The target is a phosphoglycerate mutase family domain protein from Mariprofundus ferrooxydans.

Target sequence: MKRMILLRHAKSSWAQPALNDFERPLNKRGKRDAPIMGMRLKRQKKLPDKIVSSPAKRAISTAGIIAKQLDIPKSAIRKEPGIYDASAIELLAIIRNWQNAWETVLMVGHMPGIADLAWLLVENEVGPVPTCSVLEIELEINHWSDAGPGCGRLACVMTPKESAG

Starting binder sequence: MYEEKLKEFRKYISDDPEAFRLYDEILREIERLPSKLRERAREFFLRVLADIAKYGKKNPGVAETWLRDFLAFVKRLNRKNR

This is the structural model for those sequences.
């Protein structure tokens, strides 16, 4: 059985118009939310064997913050250019090439691909996926190459929602 | 708008008879879904077609593989939502 943790990158900034999309950094809220979500993952003992991330600044920054909370060195994060601006079908193709030794993989990516991928894998409609959301999917497969429609179950959804309100 | 976009992408699969058969079957399966799921499935399918248009000529067999995946997904949705 394989386990996938899908994470939509934390909130990014539009404040620097000279930067292209690839280079947009996390904003203040994103820098606050990412450590919170990393701590929640650690507290639940849902530790990945491998972290795979889009190389876009907002995604790799989120992955780095999460890795720090999980005591995983940033150098262990695998950058996967194909995740940037990927559709769910492109993401599925990437997943099918993962090493079978990896049992639990955290993937940091973008909308709408993350939500569509979850829907494809678990068949149940997946609701809104705000920035920095975590979707945990348990996959009933022995090999990543067997990943496909309906192979998984949505085990957990976590979002950075906690306000005093 | 959905129908207009379908016509735009159709040309990227029309030279592959198996891909076209899968495409046609997917269209029928989408229309059987409940209306809420139908609209979301249409949007998802348009993104699949855009990917095929982008990558299909460089990657033989991609259209058939991705259309088979999507068809399996929609068929399971129909079984589950009746």
């Amino acid at each position: 059985m394989k386990r996938m943790i899908l994470l939509r990158h934390a909130k990014s900034s539009w404040a620097q118009p000279a930067l292209n999309d690839f280079e947009r950094p996390l904003n203040k809220r994103g820098k606050r939310d990412a450590p919170i979500m990393g701590m929640r993952l650690k507290r639940q003992k849902k530790l990945p064997d491998k972290i795979v991330s889009s190389p876009a600044k907002r995604a790799i920054s989120t992955a780095g913050i999460i890795a720090k909370q999980l005591d995983i060195p940033k150098s262990a994060i695998r950058k996967e250019p194909g995740i940037y601006d990927a559709s769910a079908i492109e993401l599925l193709a990437i997943i099918r090439n993962w090493q079978n030794a990896w049992e639990t993989v955290l993937m940091v990516g973008h909308m709408p691909g993350i939500a569509d991928l979850a829907w494809l894998l678990v068949e149940n409609e997946v609701g809104p996926v705000p920035t920095c959301s975590v979707l945990e999917i348990e996959l009933e497969i022995n090999h990543w190459s067997d990943a496909g429609p309906g192979c998984g179950r949505l085990a957990c959804v976590m979002t950075p929602k906690e306000s005093a309100g | 708008m959905y129908e207009e976009k379908l016509k735009e992408f159709r040309k990227y699969i029309s030279d592959d008879p198996e891909a076209f058969r899968l495409y046609d079957e997917i269209l029928r399966e989408i229309e059987r879904l409940p209306s809420k799921l139908r609209e979301r499935a249409r949007e998802f399918f348009l993104r699949v077609l855009a990917d095929i248009a982008k990558y299909g000529k460089k990657n033989p067999g991609v259209a058939e593989t991705w259309l088979r995946d999507f068809l399996a997904f929609v068929k399971r949705l129909n079984r589950k939502n009746r």

All structures and outcomes here come from computational predictions of the binding interface, not from measurements.

What happens with K to H at position 36, R to M at 47 and R to Y at 76? The binder's K36 grazes target E125, while its R47 and R76 form salt bridges with target D116 and E123, respectively.

Prediction: The candidate scores far below the parent sequence and has no reliable pose. Losing both bridges to this acidic surface is a plausible cause.

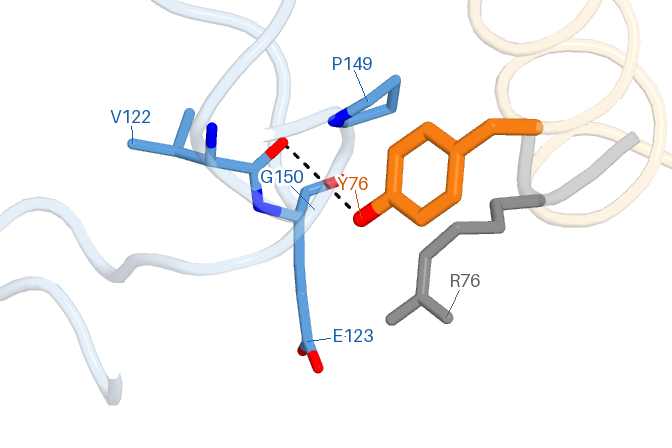
R to Y at position 76, with the old side chain gray, the new one orange and target V122, E123, P149 and G150 blue. Each close-up shows one of several predicted models, with close polar atoms joined by dashes; the text follows the consensus of the predictions, so the two can differ.

What about K to E at position 36, Y to F at 55 and F to M at 73? Binder K36 grazes target E125, binder Y55 hydrogen-bonds to target E90, and binder F73 rests against target W119, L120 and P149.

Prediction: Predicted binding is greatly reduced. Binder E36 makes no lasting contact, F55 keeps its packing without the hydrogen bond, and M73 misses target P149. Either of the latter two losses could matter.

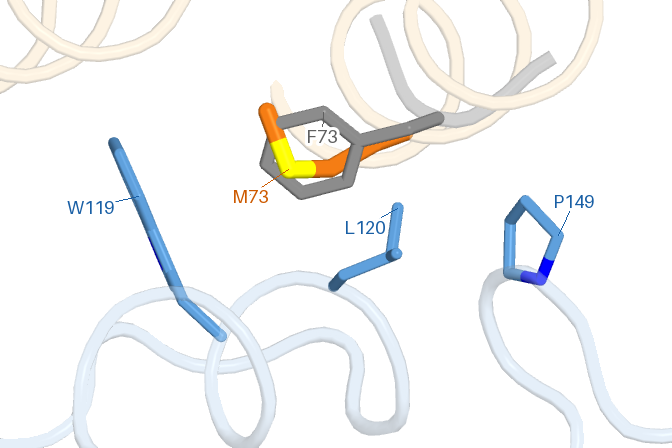
F to M at position 73, with target W119, L120 and P149.

How do F to V at position 44 and W to F at 66 fare? Binder F44 touches target A88, D116, W119 and L120, and binder W66 touches target I89.

Prediction: This candidate comes out ahead and becomes the parent sequence. Binder V44 retains target D116 and W119, and binder F66 reaches target I89 and E90. The binder's K54 gains a salt bridge to target E90, though its R40 loses one to target E125. Smaller side chains may let the helices settle more comfortably.

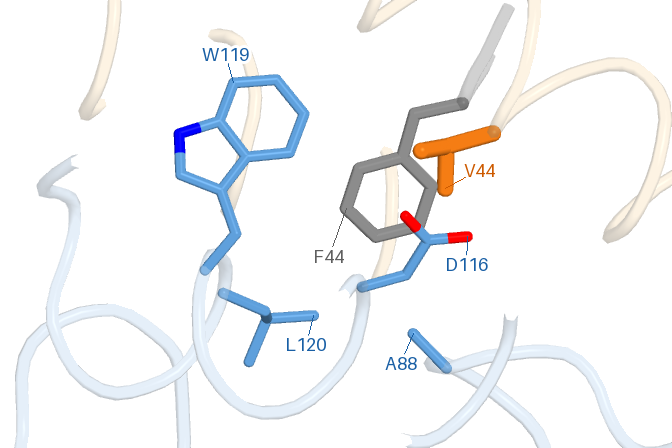
F to V at position 44, with target A88, D116, W119 and L120.

What follows from F to Y at position 70, A to E at 72 and R to Q at 82? Binder F70 touches target I89, binder A72 grazes target P149, and binder R82 has no regular partner.

Prediction: Predicted binding is improved, and all three changes carry forward. Binder Y70 keeps its contact, Q82 stays free, and E72 lies against target P149. That longer reach may help, though its effect is not isolated.

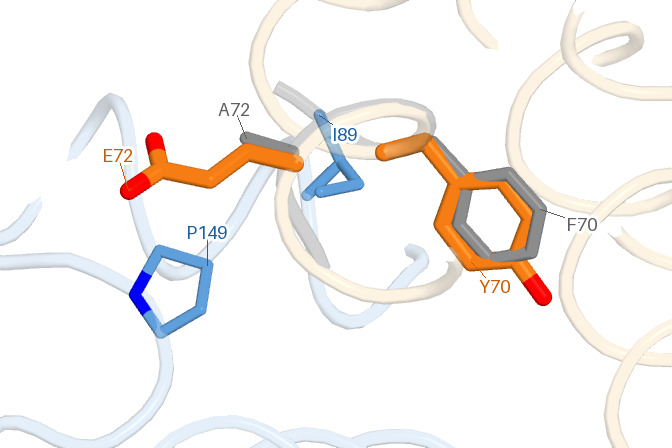
F to Y at position 70 and A to E at 72, with target I89 and P149.

What about L to W at position 37, R to Y at 76 and L to V at 77? Binder L37 brushes target W119, binder L77 leans on it, and binder R76 bonds with target E123 and the backbone of P149.

Prediction: The candidate comes out behind. Binder W37 engages target W119 and E125, but binder Y76 loses both polar bonds and V77 hardly reaches the target. These losses probably outweigh the added packing.

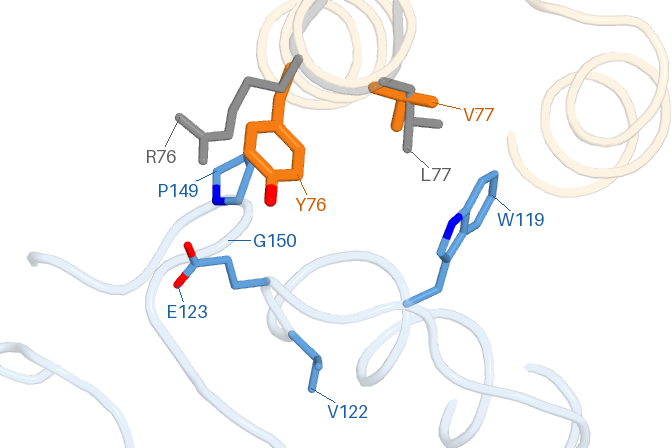
R to Y at position 76 and L to V at 77, with target W119, V122, E123, P149 and G150.

What comes of F to H at position 66, Y to D at 70 and L to Y at 77? Binder F66 and Y70 cover target I89, with F66 also touching target E90, and binder L77 meets target W119.

Prediction: A much weaker binder is expected, with no dependable pose. Placing polar or charged groups against hydrophobic target I89 may be costly.

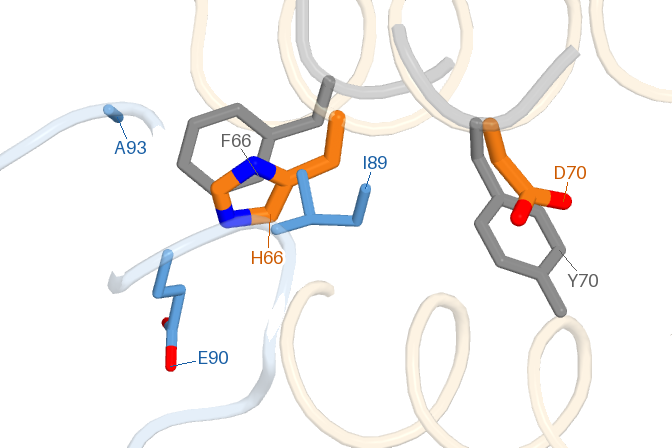
F to H at position 66 and Y to D at 70, with target I89, E90 and A93.

How do R to V at position 47, F to H at 73 and R to F at 76 fare? The two binder arginines pair with target D116 and E123, and binder F73 covers the patch around target W119 and L120.

Prediction: The candidate falls far behind and cannot be placed with confidence. It probably suffers from giving up both charge pairing and hydrophobic packing.

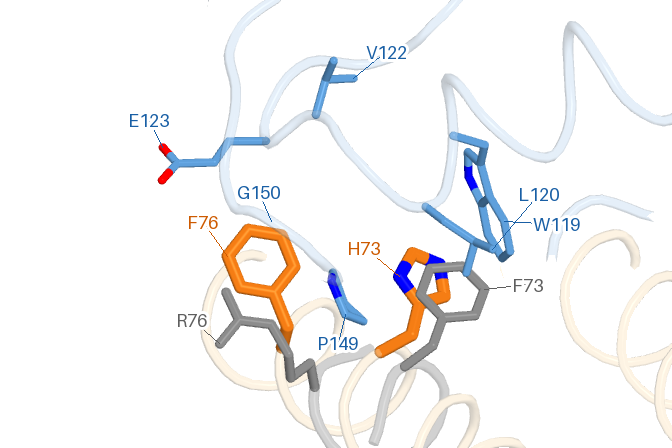
F to H at position 73 and R to F at 76, with target W119, L120, E123 and P149 among those drawn.

What happens with A to T at position 41 and F to M at 73? Binder A41 skims target W119, and binder F73 touches target W119, L120, E123 and P149.

Prediction: Predicted binding is sharply reduced. Binder T41 now presses on target W119, and binder M73 keeps the ring's partners, but the binder's R40 and D51 lose hydrogen bonds to the target backbone. A subtly poorer fit is possible, though the contacts do not explain so large a drop.

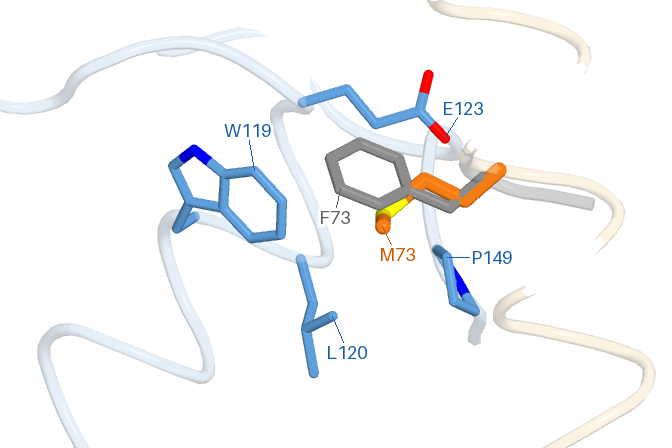
F to M at position 73, with the old binder laid onto the new pose beside target W119, L120, E123 and P149.

What does D to A at position 51 do? Binder D51 hydrogen-bonds to target S87 and lies against the similarly charged target E90.

Prediction: The candidate scores above the parent sequence and replaces it. Binder A51 still touches target E90, and relief from charge repulsion probably outweighs the lost hydrogen bonds.

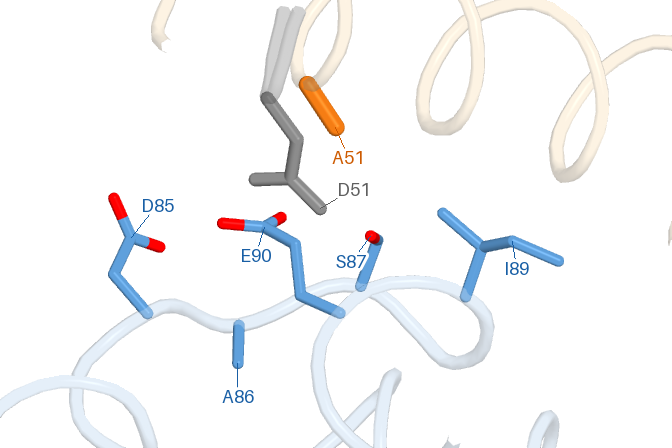
D to A at position 51, with target D85, A86, S87, I89 and E90.

What about R to E at position 40, K to A at 54 and L to V at 77? Binder R40 now forms salt bridges with target D116 and E125, binder K54 pairs with target E90, and binder L77 touches target W119.

Prediction: This is expected to be a far weaker binder. Its E40 faces two acids, its A54 loses contact, and its V77 shifts to target E123. Trading attraction for repulsion is a likely cause.

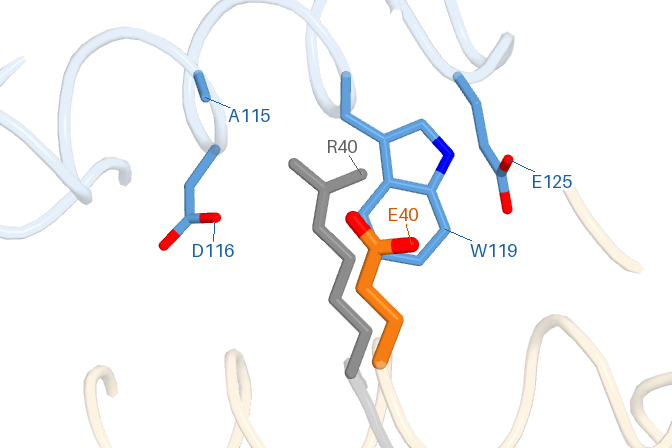
R to E at position 40, with target A115, D116, W119 and E125.

What does F to A at position 73 do? The binder's ring spans target W119, L120, E123 and P149.

Prediction: The candidate scores below the parent sequence. Binder A73 reaches only target P149, so this single change suggests that the ring's broad packing matters.

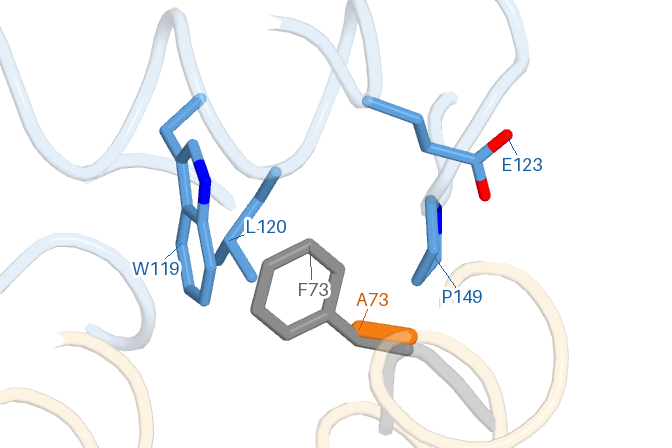
F to A at position 73, with target W119, L120, E123 and P149.

What follows from R to Y at position 40 and R to H at 76? Binder R40 pairs with target D116 and E125, and binder R76 with target E123.

Prediction: The pair comes out far behind. Binder Y40 and H76 hydrogen-bond to target D116 and E123, respectively, which seems a poor substitute for salt bridges.

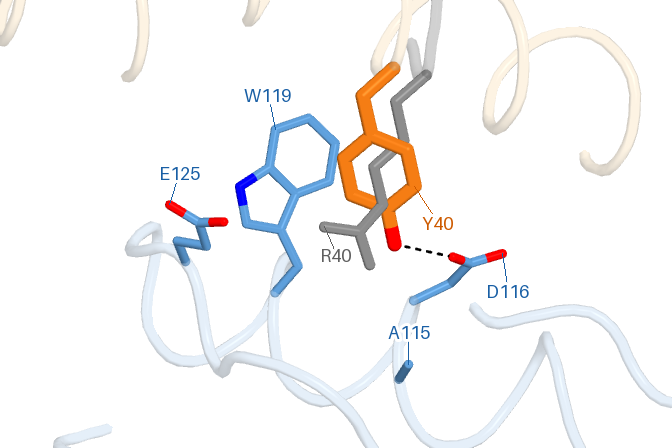
R to Y at position 40, with target A115, D116, W119 and E125.

How does G to A at position 56 fare? This glycine in the binder's third helix has no consistent target contact.

Prediction: Predicted binding is essentially unchanged, and the parent sequence stays. Alanine generally suits helices, but it too makes no lasting contact here.

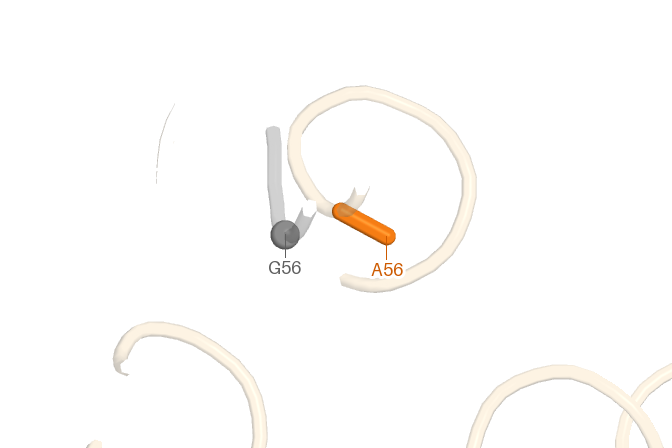
G to A at position 56, with no target residue close enough to draw.

What comes of F to R at position 73 and L to Y at 77? Both binder residues touch target W119, and F73 also meets target L120, E123 and P149.

Prediction: The candidate scores far below the parent sequence and docks differently. Binder R73 only brushes target P149 and C151, and binder Y77 finds no stable partner. The largely hydrophobic patch may tolerate a charge poorly.

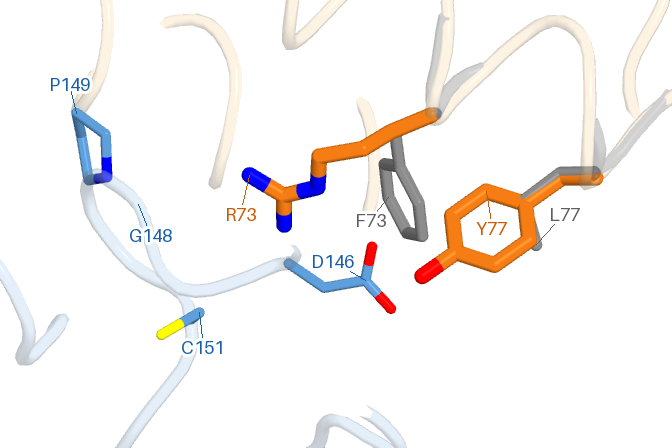
F to R at position 73 and L to Y at 77, with the old binder laid onto the new pose beside target D146, G148, P149 and C151.

What about M to G at position 1, I to F at 13 and I to V at 26? None of these binder residues regularly touches the target.

Prediction: The candidate is about level with the parent sequence and is not kept, likely because the new residues also stay off the interface.

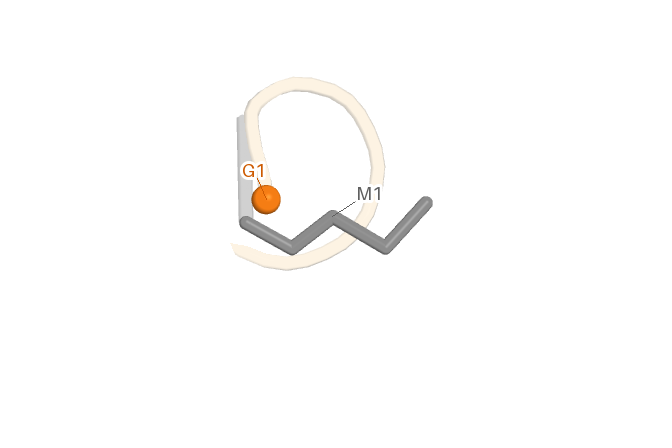
M to G at position 1, with no target residue close enough to draw.

What happens with K to R at position 7 and Y to H at 55? Binder K7 has no lasting target contact, while binder Y55 rests on target E90 and hydrogen-bonds to it.

Prediction: Predicted binding is about the same, and the parent sequence stands. Binder R7 stays free and H55 preserves both interactions, suggesting that either polar ring can serve.

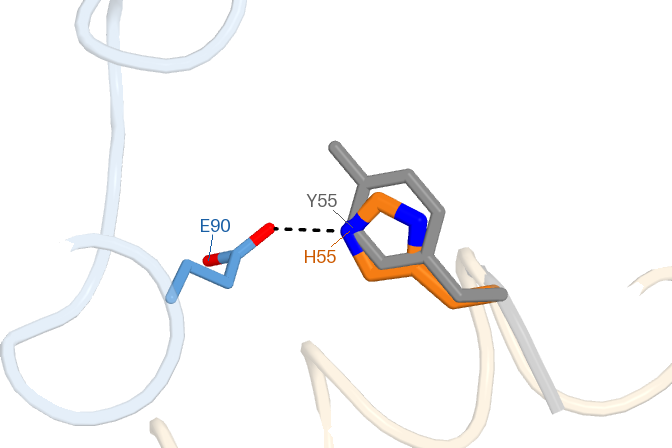
Y to H at position 55, with target E90.

The best design carries F to V at position 44, D to A at 51, W to F at 66, F to Y at 70, A to E at 72 and R to Q at 82. It comes out far ahead of the start in the prediction, with a confidently modelled interface.

Final binder sequence: MYEEKLKEFRKYISDDPEAFRLYDEILREIERLPSKLRERAREVFLRVLAAIAKYGKKNPGVAETFLRDYLEFVKRLNRKNQ

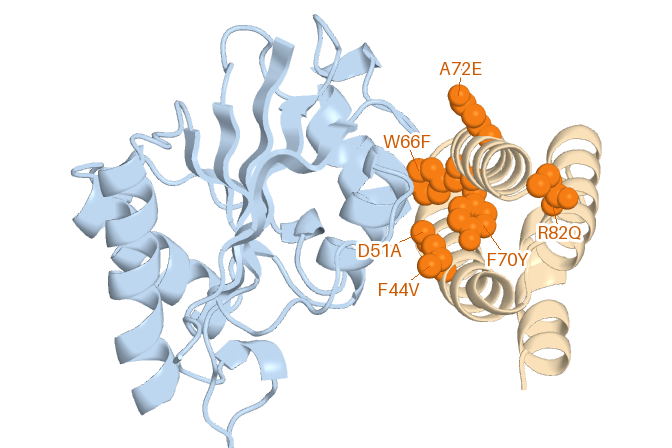
The final complex, with the target pale blue, the binder pale orange and side chains that differ from the start as orange spheres.

The predictions favor a binder whose third and fourth helices meet this acidic target with positive charge: arginines at 40, 47 and 76 for target D116, E125 and E123, and lysine at 54 for target E90. Near that same glutamate, they favor a small neutral residue at binder position 51 and a hydrogen-bonding ring at 55. For packing, they favor binder F73, supported by V44 and L77, around target W119, and aromatic rings at binder positions 66 and 70 near target I89.

The evidence is most direct at positions 51 and 73, since the other interface changes come in groups. The predictions argue against removing the arginines, placing acids beside the target's acids, adding charge to its hydrophobic patches, or replacing binder F73 with a smaller, more flexible or more polar side chain.